# A helical minibinder against an RpiB/LacA/LacB family sugar-phosphate isomerase

The binder covers a mixed surface on the RpiB/LacA/LacB family sugar-phosphate isomerase from Parablautia muri: one side of a helix, the neighbouring strand and several loops, with aromatic, polar and charged side chains exposed. All structures and outcomes here are model predictions, and none has been checked by experiment.

Target sequence: MKLAIGSDHCGYAMKMKMLPYLQEHHEVTDFGCYSTDMVDFPDIAQQICGAILSGKAERGIMFCSTGCGAVIACNKIKGIRAALCHDVYCAHQCVEHDDVQVIGLGGEVIGYYTAKEVIDSFLEAKFLGDEEFVRRLEKLEHLEAKF

Starting binder, 83 residues: NNAEEVQLWIKEVEYQIKSLEKKGADSPEAKKALKLLKAFLKIMKAVLKEEGDGISSSIVSEFAKILQALTPMYNDIILSANQ

Folding the sequences together gives this model.
Amino acid sequence: MKLAIGSDHCGYAMKMKMLPYLQEHHEVTDFGCYSTDMVDFPDIAQQICGAILSGKAERGIMFCSTGCGAVIACNKIKGIRAALCHDVYCAHQCVEHDDVQVIGLGGEVIGYYTAKEVIDSFLEAKFLGDEEFVRRLEKLEHLEAKF
Amino acid sequence: NNAEEVQLWIKEVEYQIKSLEKKGADSPEAKKALKLLKAFLKIMKAVLKEEGDGISSSIVSEFAKILQALTPMYNDIILSANQ
Repeated sequence: MKLAIGSDHCGYAMKMKMLPYLQEHHEVTDFGCYSTDMVDFPDIAQQICGAILSGKAERGIMFCSTGCGAVIACNKIKGIRAALCHDVYCAHQCVEHDDVQVIGLGGEVIGYYTAKEVIDSFLEAKFLGDEEFVRRLEKLEHLEAKF
Repeated sequence: NNAEEVQLWIKEVEYQIKSLEKKGADSPEAKKALKLLKAFLKIMKAVLKEEGDGISSSIVSEFAKILQALTPMYNDIILSANQ
């Protein structure tokens, strides 16, 4: 799978630890950051989401302290569905039901091995495409366009 | 640990080089990126061999700056090829 990943300075350590694992199984583009020096998470989120919207990446993963701000930033970008995921059930179901393209997660919330299982669950899942899920996605698109 | 950080960056730069070579990167931009990445890889490997656990934080900071400068060049080439 073609992945777009990134982190702010708080998620950097988790991202760099996860990176060799992801590269073993996927084609990974890392938008930074590349140190513990401060960066603003919306700038990284924009690059991840831009790669998805252009079709140059299929899914994204944003590593932060909690992941909350990253998910907020991604969801302000038209056409992006992002979820905060710290368990395997939400990570899987957010794709199956909601066609989530980007997950945020916090290195302050979960450790490496839990994050690996969350990410594997997210990447394994596929959108079910049943009528009720498609209808709900269309309603989300109308909300986005209306406000 | 500084040595572990440099080892992770070596793996990342090796990945970037392999990805560019796999994509058949013949453009002047891709040839420039390959040359710079290969030179950076040699420097990091040499420092790791000579300093090991003694790698200073100032060396790590300089390597991070180089990676931050080179990775956008790599990303631009790879993302263009993914169209």

The binder meets this surface with helices 1 and 3. Each trial makes replacements in the binder and is compared with the incumbent, the best design so far.

## Trial 1: Asn1→Gln + Glu12→His + Lys23→Ser + Gln68→Glu

This set ranks worse and is dropped. In the starting design, Glu12 hydrogen-bonds to target Gln23, Lys23 forms a salt bridge with target Glu27, and Gln68 touches target Tyr34 and Ser35; Asn1 has no steady contact. The variant cannot be placed reliably, and no single replacement can be blamed.

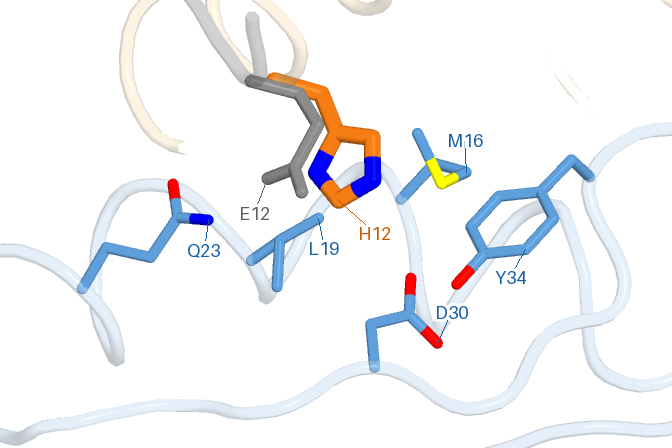
Glu12→His near target Met16, Leu19, Gln23, Asp30 and Tyr34, with the old side chain gray, the new one orange and target residues blue. Throughout, dashed lines are the polar contacts of just the one model drawn; a bond that most other predictions lack is treated as absent in the text.

## Trial 2: Ser19→Leu + Gln68→Ala

The pair outperforms the starting design in silico and becomes the incumbent. Ser19 had no steady partner, whereas Leu19 rests against target Glu27. Ala68 gives up the hydrogen bond to target Ser35 but stays on target Tyr34, which binder Pro72 now touches too. Added nonpolar contact may be the benefit, although binder Leu8 and Leu67 lose their packing.

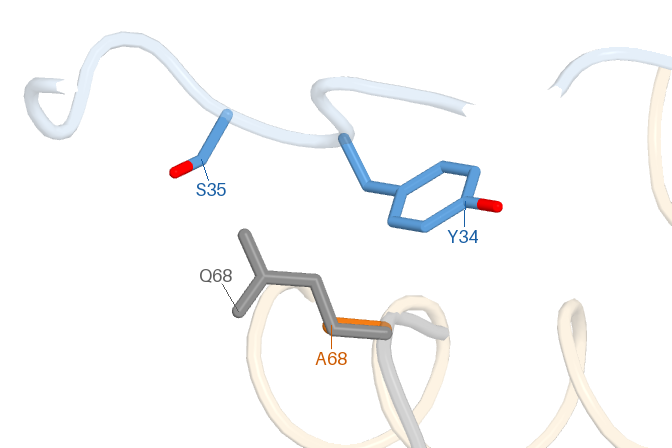
Gln68→Ala beside target Tyr34 and Ser35.

## Trial 3: Pro72→Asp

Aspartate is predicted to weaken binding, so proline stays. Pro72 lies against target Tyr34, which Asp72 only grazes. A carboxylate is probably a poorer neighbour for the aromatic ring, and binder Leu8 regaining target Met16 does not compensate.

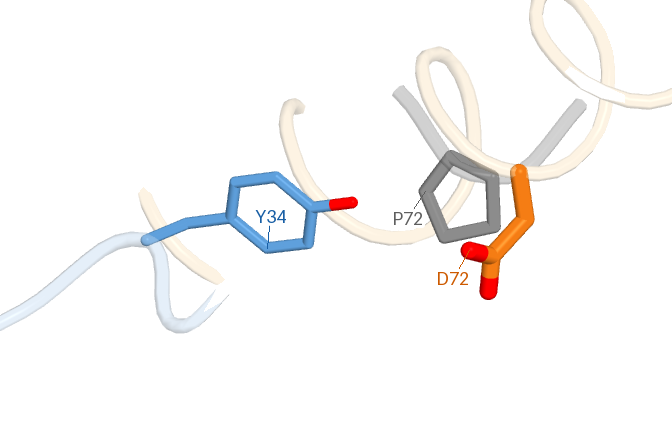
Pro72→Asp beside target Tyr34.

## Trial 4: Asn75→His

The variant ranks far worse and is set aside. Asn75, on helix 3, packs against target Thr29 and hydrogen-bonds to the backbone of target Asp30. With histidine, no dependable binding mode emerges, perhaps because the bulkier ring cannot reproduce the small amide's geometry.

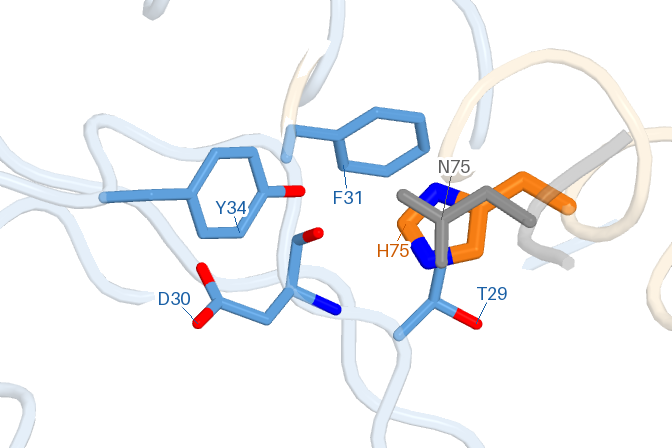
Asn75→His near target Thr29, Asp30, Phe31 and Tyr34.

## Trial 5: Glu12→Leu + Ser57→Ala + Thr71→Ser + Tyr74→His

Together these rank better, and all four are carried forward. Leu12 trades the hydrogen bond to target Gln23 for glancing contacts. Ser71 sits on target Tyr34 as threonine did, and positions 57 and 74 still have no steady partner.

Elsewhere, binder Trp9 gains a hydrogen bond to the backbone of target Tyr34, Leu8 meets target Met16, and Lys23 settles against target Glu27, while Pro72 leaves the tyrosine. Helix 1 may be better seated, but the credit belongs to the group.

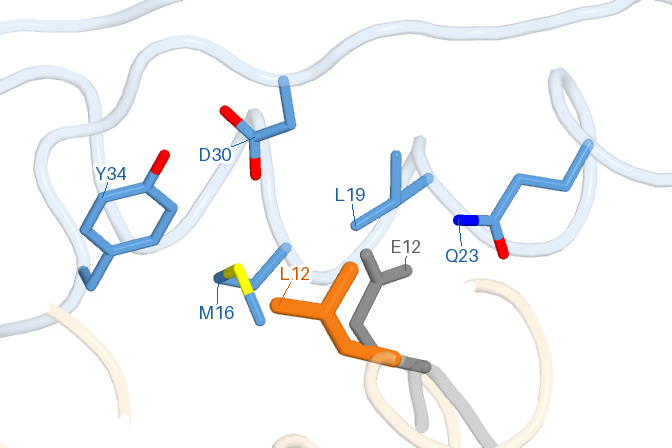
Glu12→Leu near target Met16, Leu19, Gln23, Asp30 and Tyr34.

## Trial 6: Lys23→Arg

Arginine underperforms by a wide margin in silico and is not kept. Like lysine, it forms a salt bridge with target Glu27 and sits near the like-charged target Lys2. However, it no longer packs against the glutamate, and binder Asn82 loses its packing on target Lys56. Charge alone appears insufficient here.

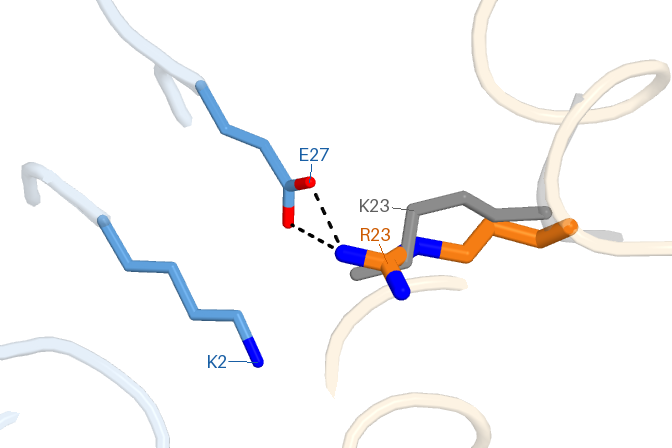
Lys23→Arg near target Lys2 and Glu27.

## Trial 7: Glu5→Arg

This replacement is predicted to weaken binding greatly, and the incumbent stands. Glu5 both lies against target Tyr12 and hydrogen-bonds to it. Arg5 does neither and merely brushes target Thr36. A carboxylate readily accepts a bond from a tyrosine hydroxyl, a role arginine cannot fill, which likely explains the drop.

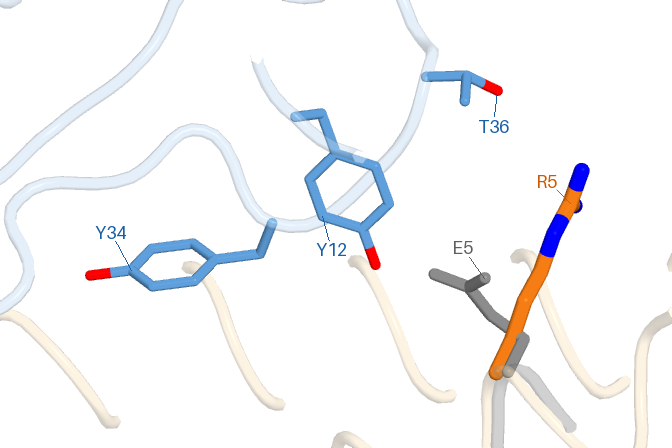
Glu5→Arg near target Tyr12, Tyr34 and Thr36.

## Trial 8: Glu5→Gln + Tyr15→Glu

The double replacement ranks far worse and is discarded. It alters both the partner of target Tyr12 and the binder ring that rests on target Gln23 while bonding to the backbone of target Val28. The resulting placement is uncertain, and either change could be responsible.

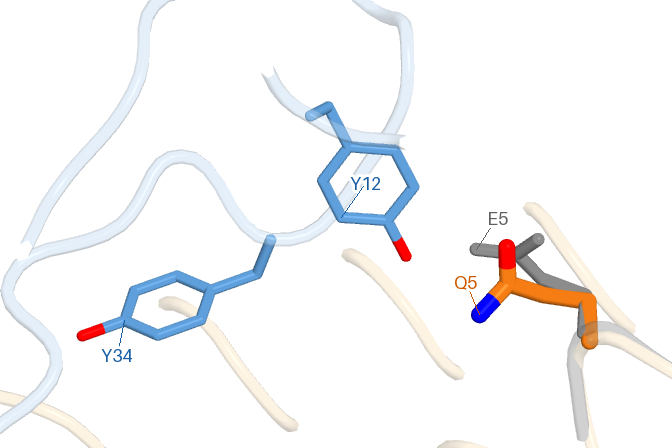
Glu5→Gln near target Tyr12 and Tyr34, with the variant laid onto the earlier design's pose.

## Trial 9: Trp9→His

Histidine is predicted to strengthen binding and joins the incumbent. It preserves both of tryptophan's hydrogen bonds, to target Tyr12 and to the backbone of target Tyr34. Binder Leu12 and Ala68 now pack against Tyr34, suggesting that the smaller ring allows a closer fit.

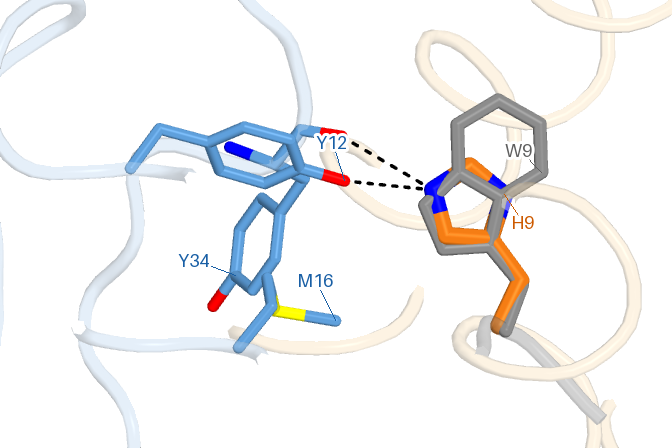
Trp9→His near target Tyr12, Met16 and Tyr34.

## Trial 10: Asn75→Gln

Glutamine ranks far worse, so asparagine remains. Longer by one methylene, it touches target Thr29 and Phe31 but misses the backbone bond to target Asp30. Helix 3 picks up new contacts with target Tyr34 and Asp37, while binder His9 loses its bond to target Tyr12. As with histidine, the inference is that this site needs asparagine's particular reach.

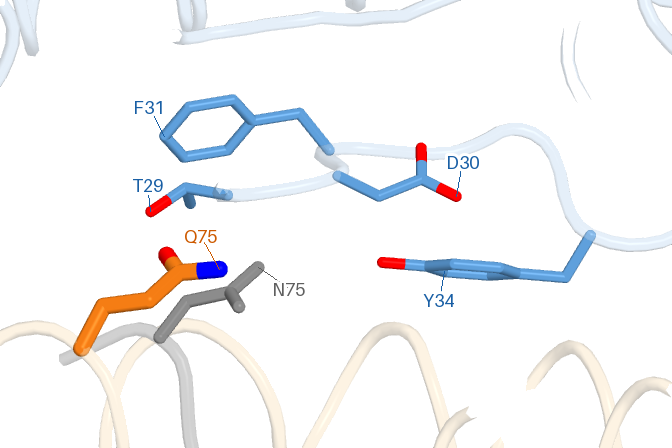
Asn75→Gln near target Thr29, Asp30, Phe31 and Tyr34.

## Trial 11: Tyr15→Leu + Ser61→Lys + Ser71→Ala + Leu79→Asn

The combination underperforms badly in silico and is rejected. Previously, Tyr15 bonded to the target strand, Ser61 skimmed target Asp37, Ser71 lay on target Tyr34, and Leu79 packed among target Thr29, Phe31 and Lys56. No trustworthy pose remains. Losing the tyrosine hydroxyl or the leucine's nonpolar surface could matter, but neither is isolated.

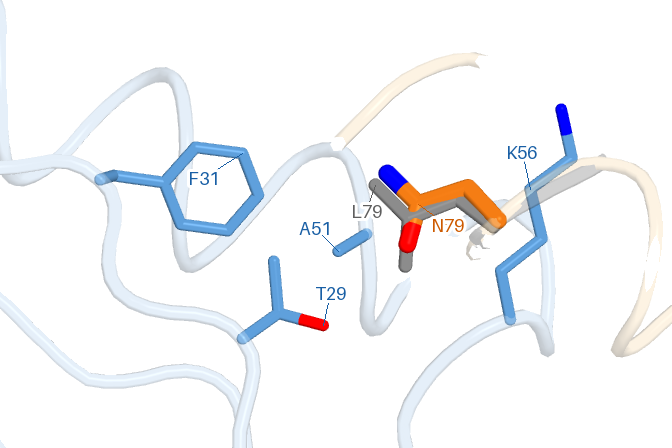
Leu79→Asn near target Thr29, Phe31, Ala51 and Lys56, with the variant laid onto the earlier design's pose.

## Trial 12: Ala68→Lys

The ranking is essentially unchanged, and alanine is retained. Both residues touch target Tyr34, and the lysine's charge finds no partner. The position seems to have room for a longer side chain without profiting from it.

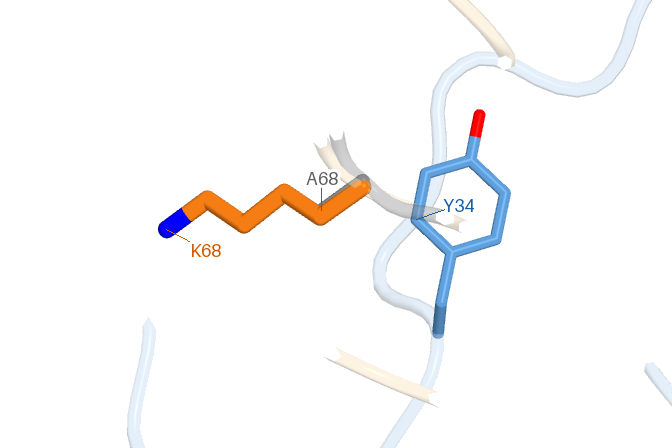
Ala68→Lys beside target Tyr34.

## Trial 13: Ser71→Pro

Proline ranks far worse and is left out. Ser71 contacts target Tyr34 from within helix 3, whereas the variant has no well-defined placement. Proline lacks the backbone NH that a helix needs and may distort this stretch.

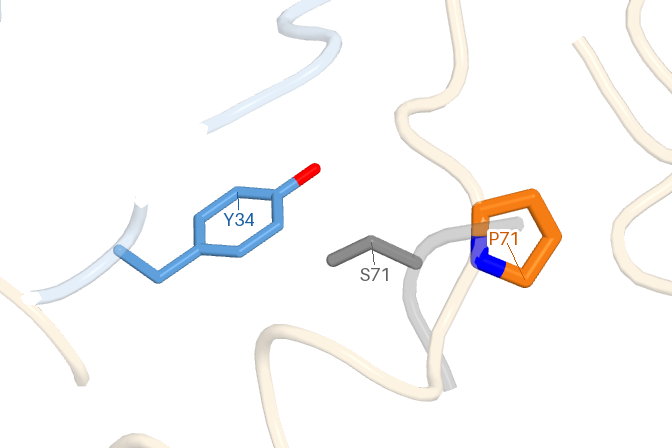
Ser71→Pro beside target Tyr34, with the variant laid onto the earlier design's pose.

## Trial 14: Leu8→Gln

This variant outperforms the incumbent in silico and takes its place. Leucine and glutamine both rest against target Met16, and no new bond appears, so the contacts do not explain the gain.

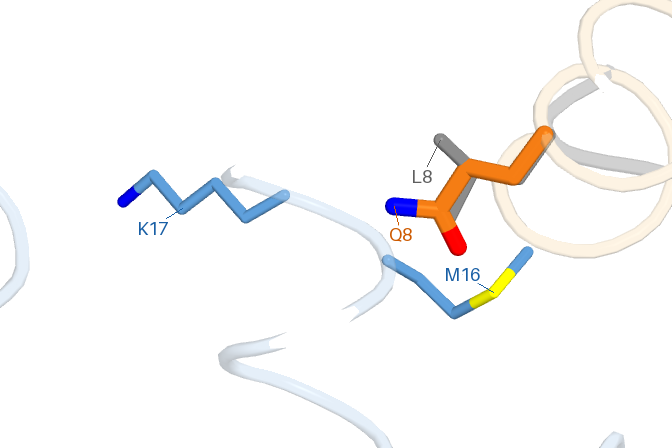
Leu8→Gln near target Met16 and Lys17.

## Trial 15: Leu67→Tyr + Ser71→Gln + Asn75→Leu + Leu79→Gln

Binding is predicted to weaken sharply, and none of these is adopted. Position 67 moves from target Tyr34 to Met16, while Gln71 stays on Tyr34. Leu75 and Gln79 touch only target Phe31, giving up Thr29, Lys56 and the Asp30 backbone bond. Binder Glu5 and His9 also lose their hold on target Tyr12, so the remodelled helix 3 seems to unsettle helix 1 as well.

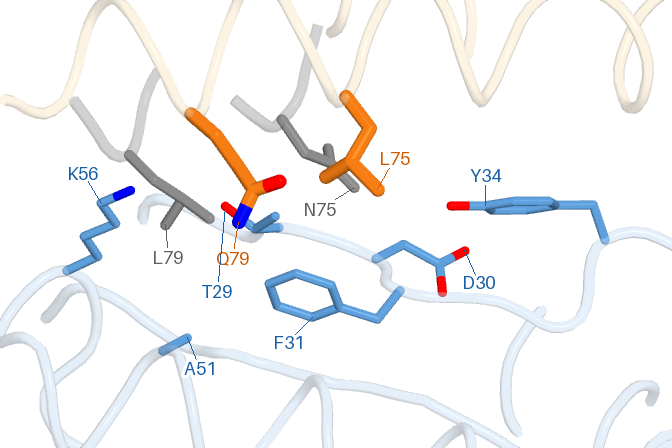
Asn75→Leu + Leu79→Gln near target Thr29, Asp30, Phe31, Tyr34, Ala51 and Lys56.

## Trial 16: Lys11→Ser + Glu50→Lys + Ser61→Arg + Ser80→Glu

This group ranks better and becomes the incumbent. Ser61 scarcely reached target Asp37, but Arg61 forms a salt bridge with it. Glu80 forms another with target Lys56, where serine had no steady contact. Positions 11 and 50 have no steady partner before or after. The new charge pairs are a plausible cause, though neither is tested alone.

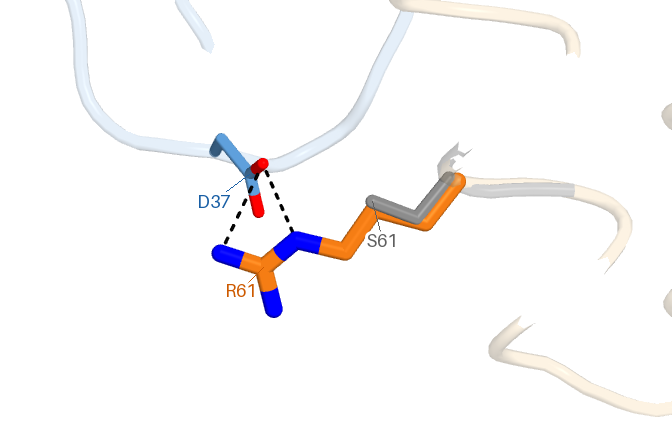
Ser61→Arg beside target Asp37.

## Trial 17: Lys23→Tyr

Tyrosine ranks far worse, and lysine stays. The new side chain packs against target Glu27 and hydrogen-bonds to it but cannot form a salt bridge. Binder Arg61 also loses its bridge to target Asp37, and Asn82 its packing on target Lys56. Alongside the arginine result, this suggests that the site needs both positive charge and a close fit.

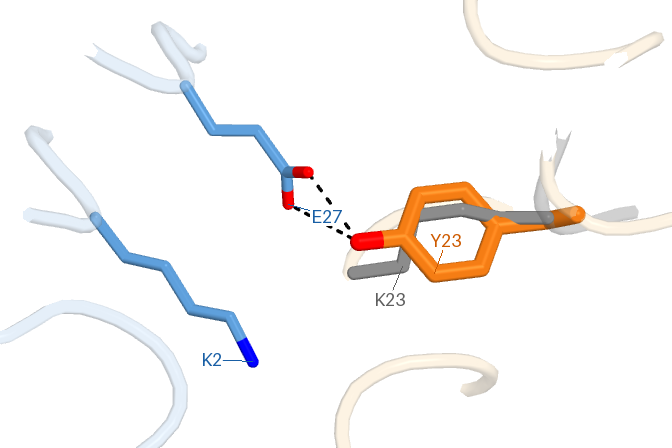
Lys23→Tyr near target Lys2 and Glu27.

## The resulting design

The best design is that of trial 16, which also carries the replacements from trials 2, 5, 9 and 14. It ranks far better than the start, and its interface is predicted with confidence.

Final binder sequence: NNAEEVQQHISLVEYQIKLLEKKGADSPEAKKALKLLKAFLKIMKAVLKKEGDGISASIVREFAKILAALSPMHNDIILEANQ

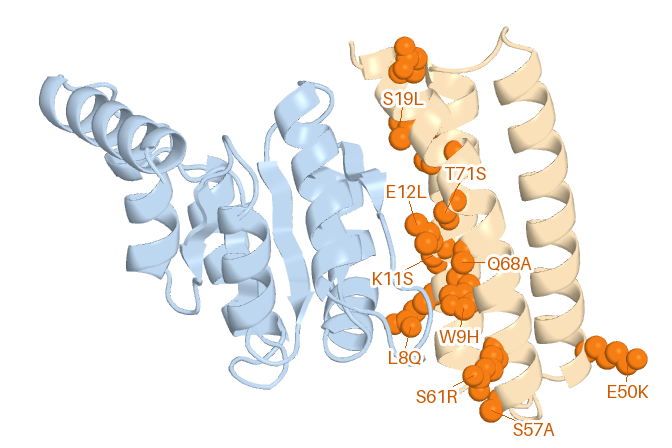
The whole final complex, with the target pale blue, the binder pale orange and side chains that differ from the start shown as orange spheres.

## What this target wants from a binder

The predictions favor precise polar contacts at three binder sites. Asn75 reaches the backbone of target Asp30, Glu5 and the compact His9 bond to target Tyr12, and Lys23 both packs and pairs with target Glu27.

Around target Tyr34, the favored design places small or aliphatic side chains: Leu12, Ala64, Leu67, Ala68 and Ser71, with lysine tolerated at 68. Binder Gln8 covers target Met16, and Leu19 rests on target Glu27. Tyr15, bonded to the target strand, and Leu79, against target Thr29, Phe31 and Lys56, look worth keeping, although they are only ever changed in groups. Arg61 and Glu80 complement target Asp37 and Lys56, again on group evidence.

The predictions argue against arginine at binder position 5, proline at 71 and aspartate at 72. They also warn that conservative replacements can be costly: Lys23→Arg and Asn75→Gln each preserve the chemistry yet rank far worse.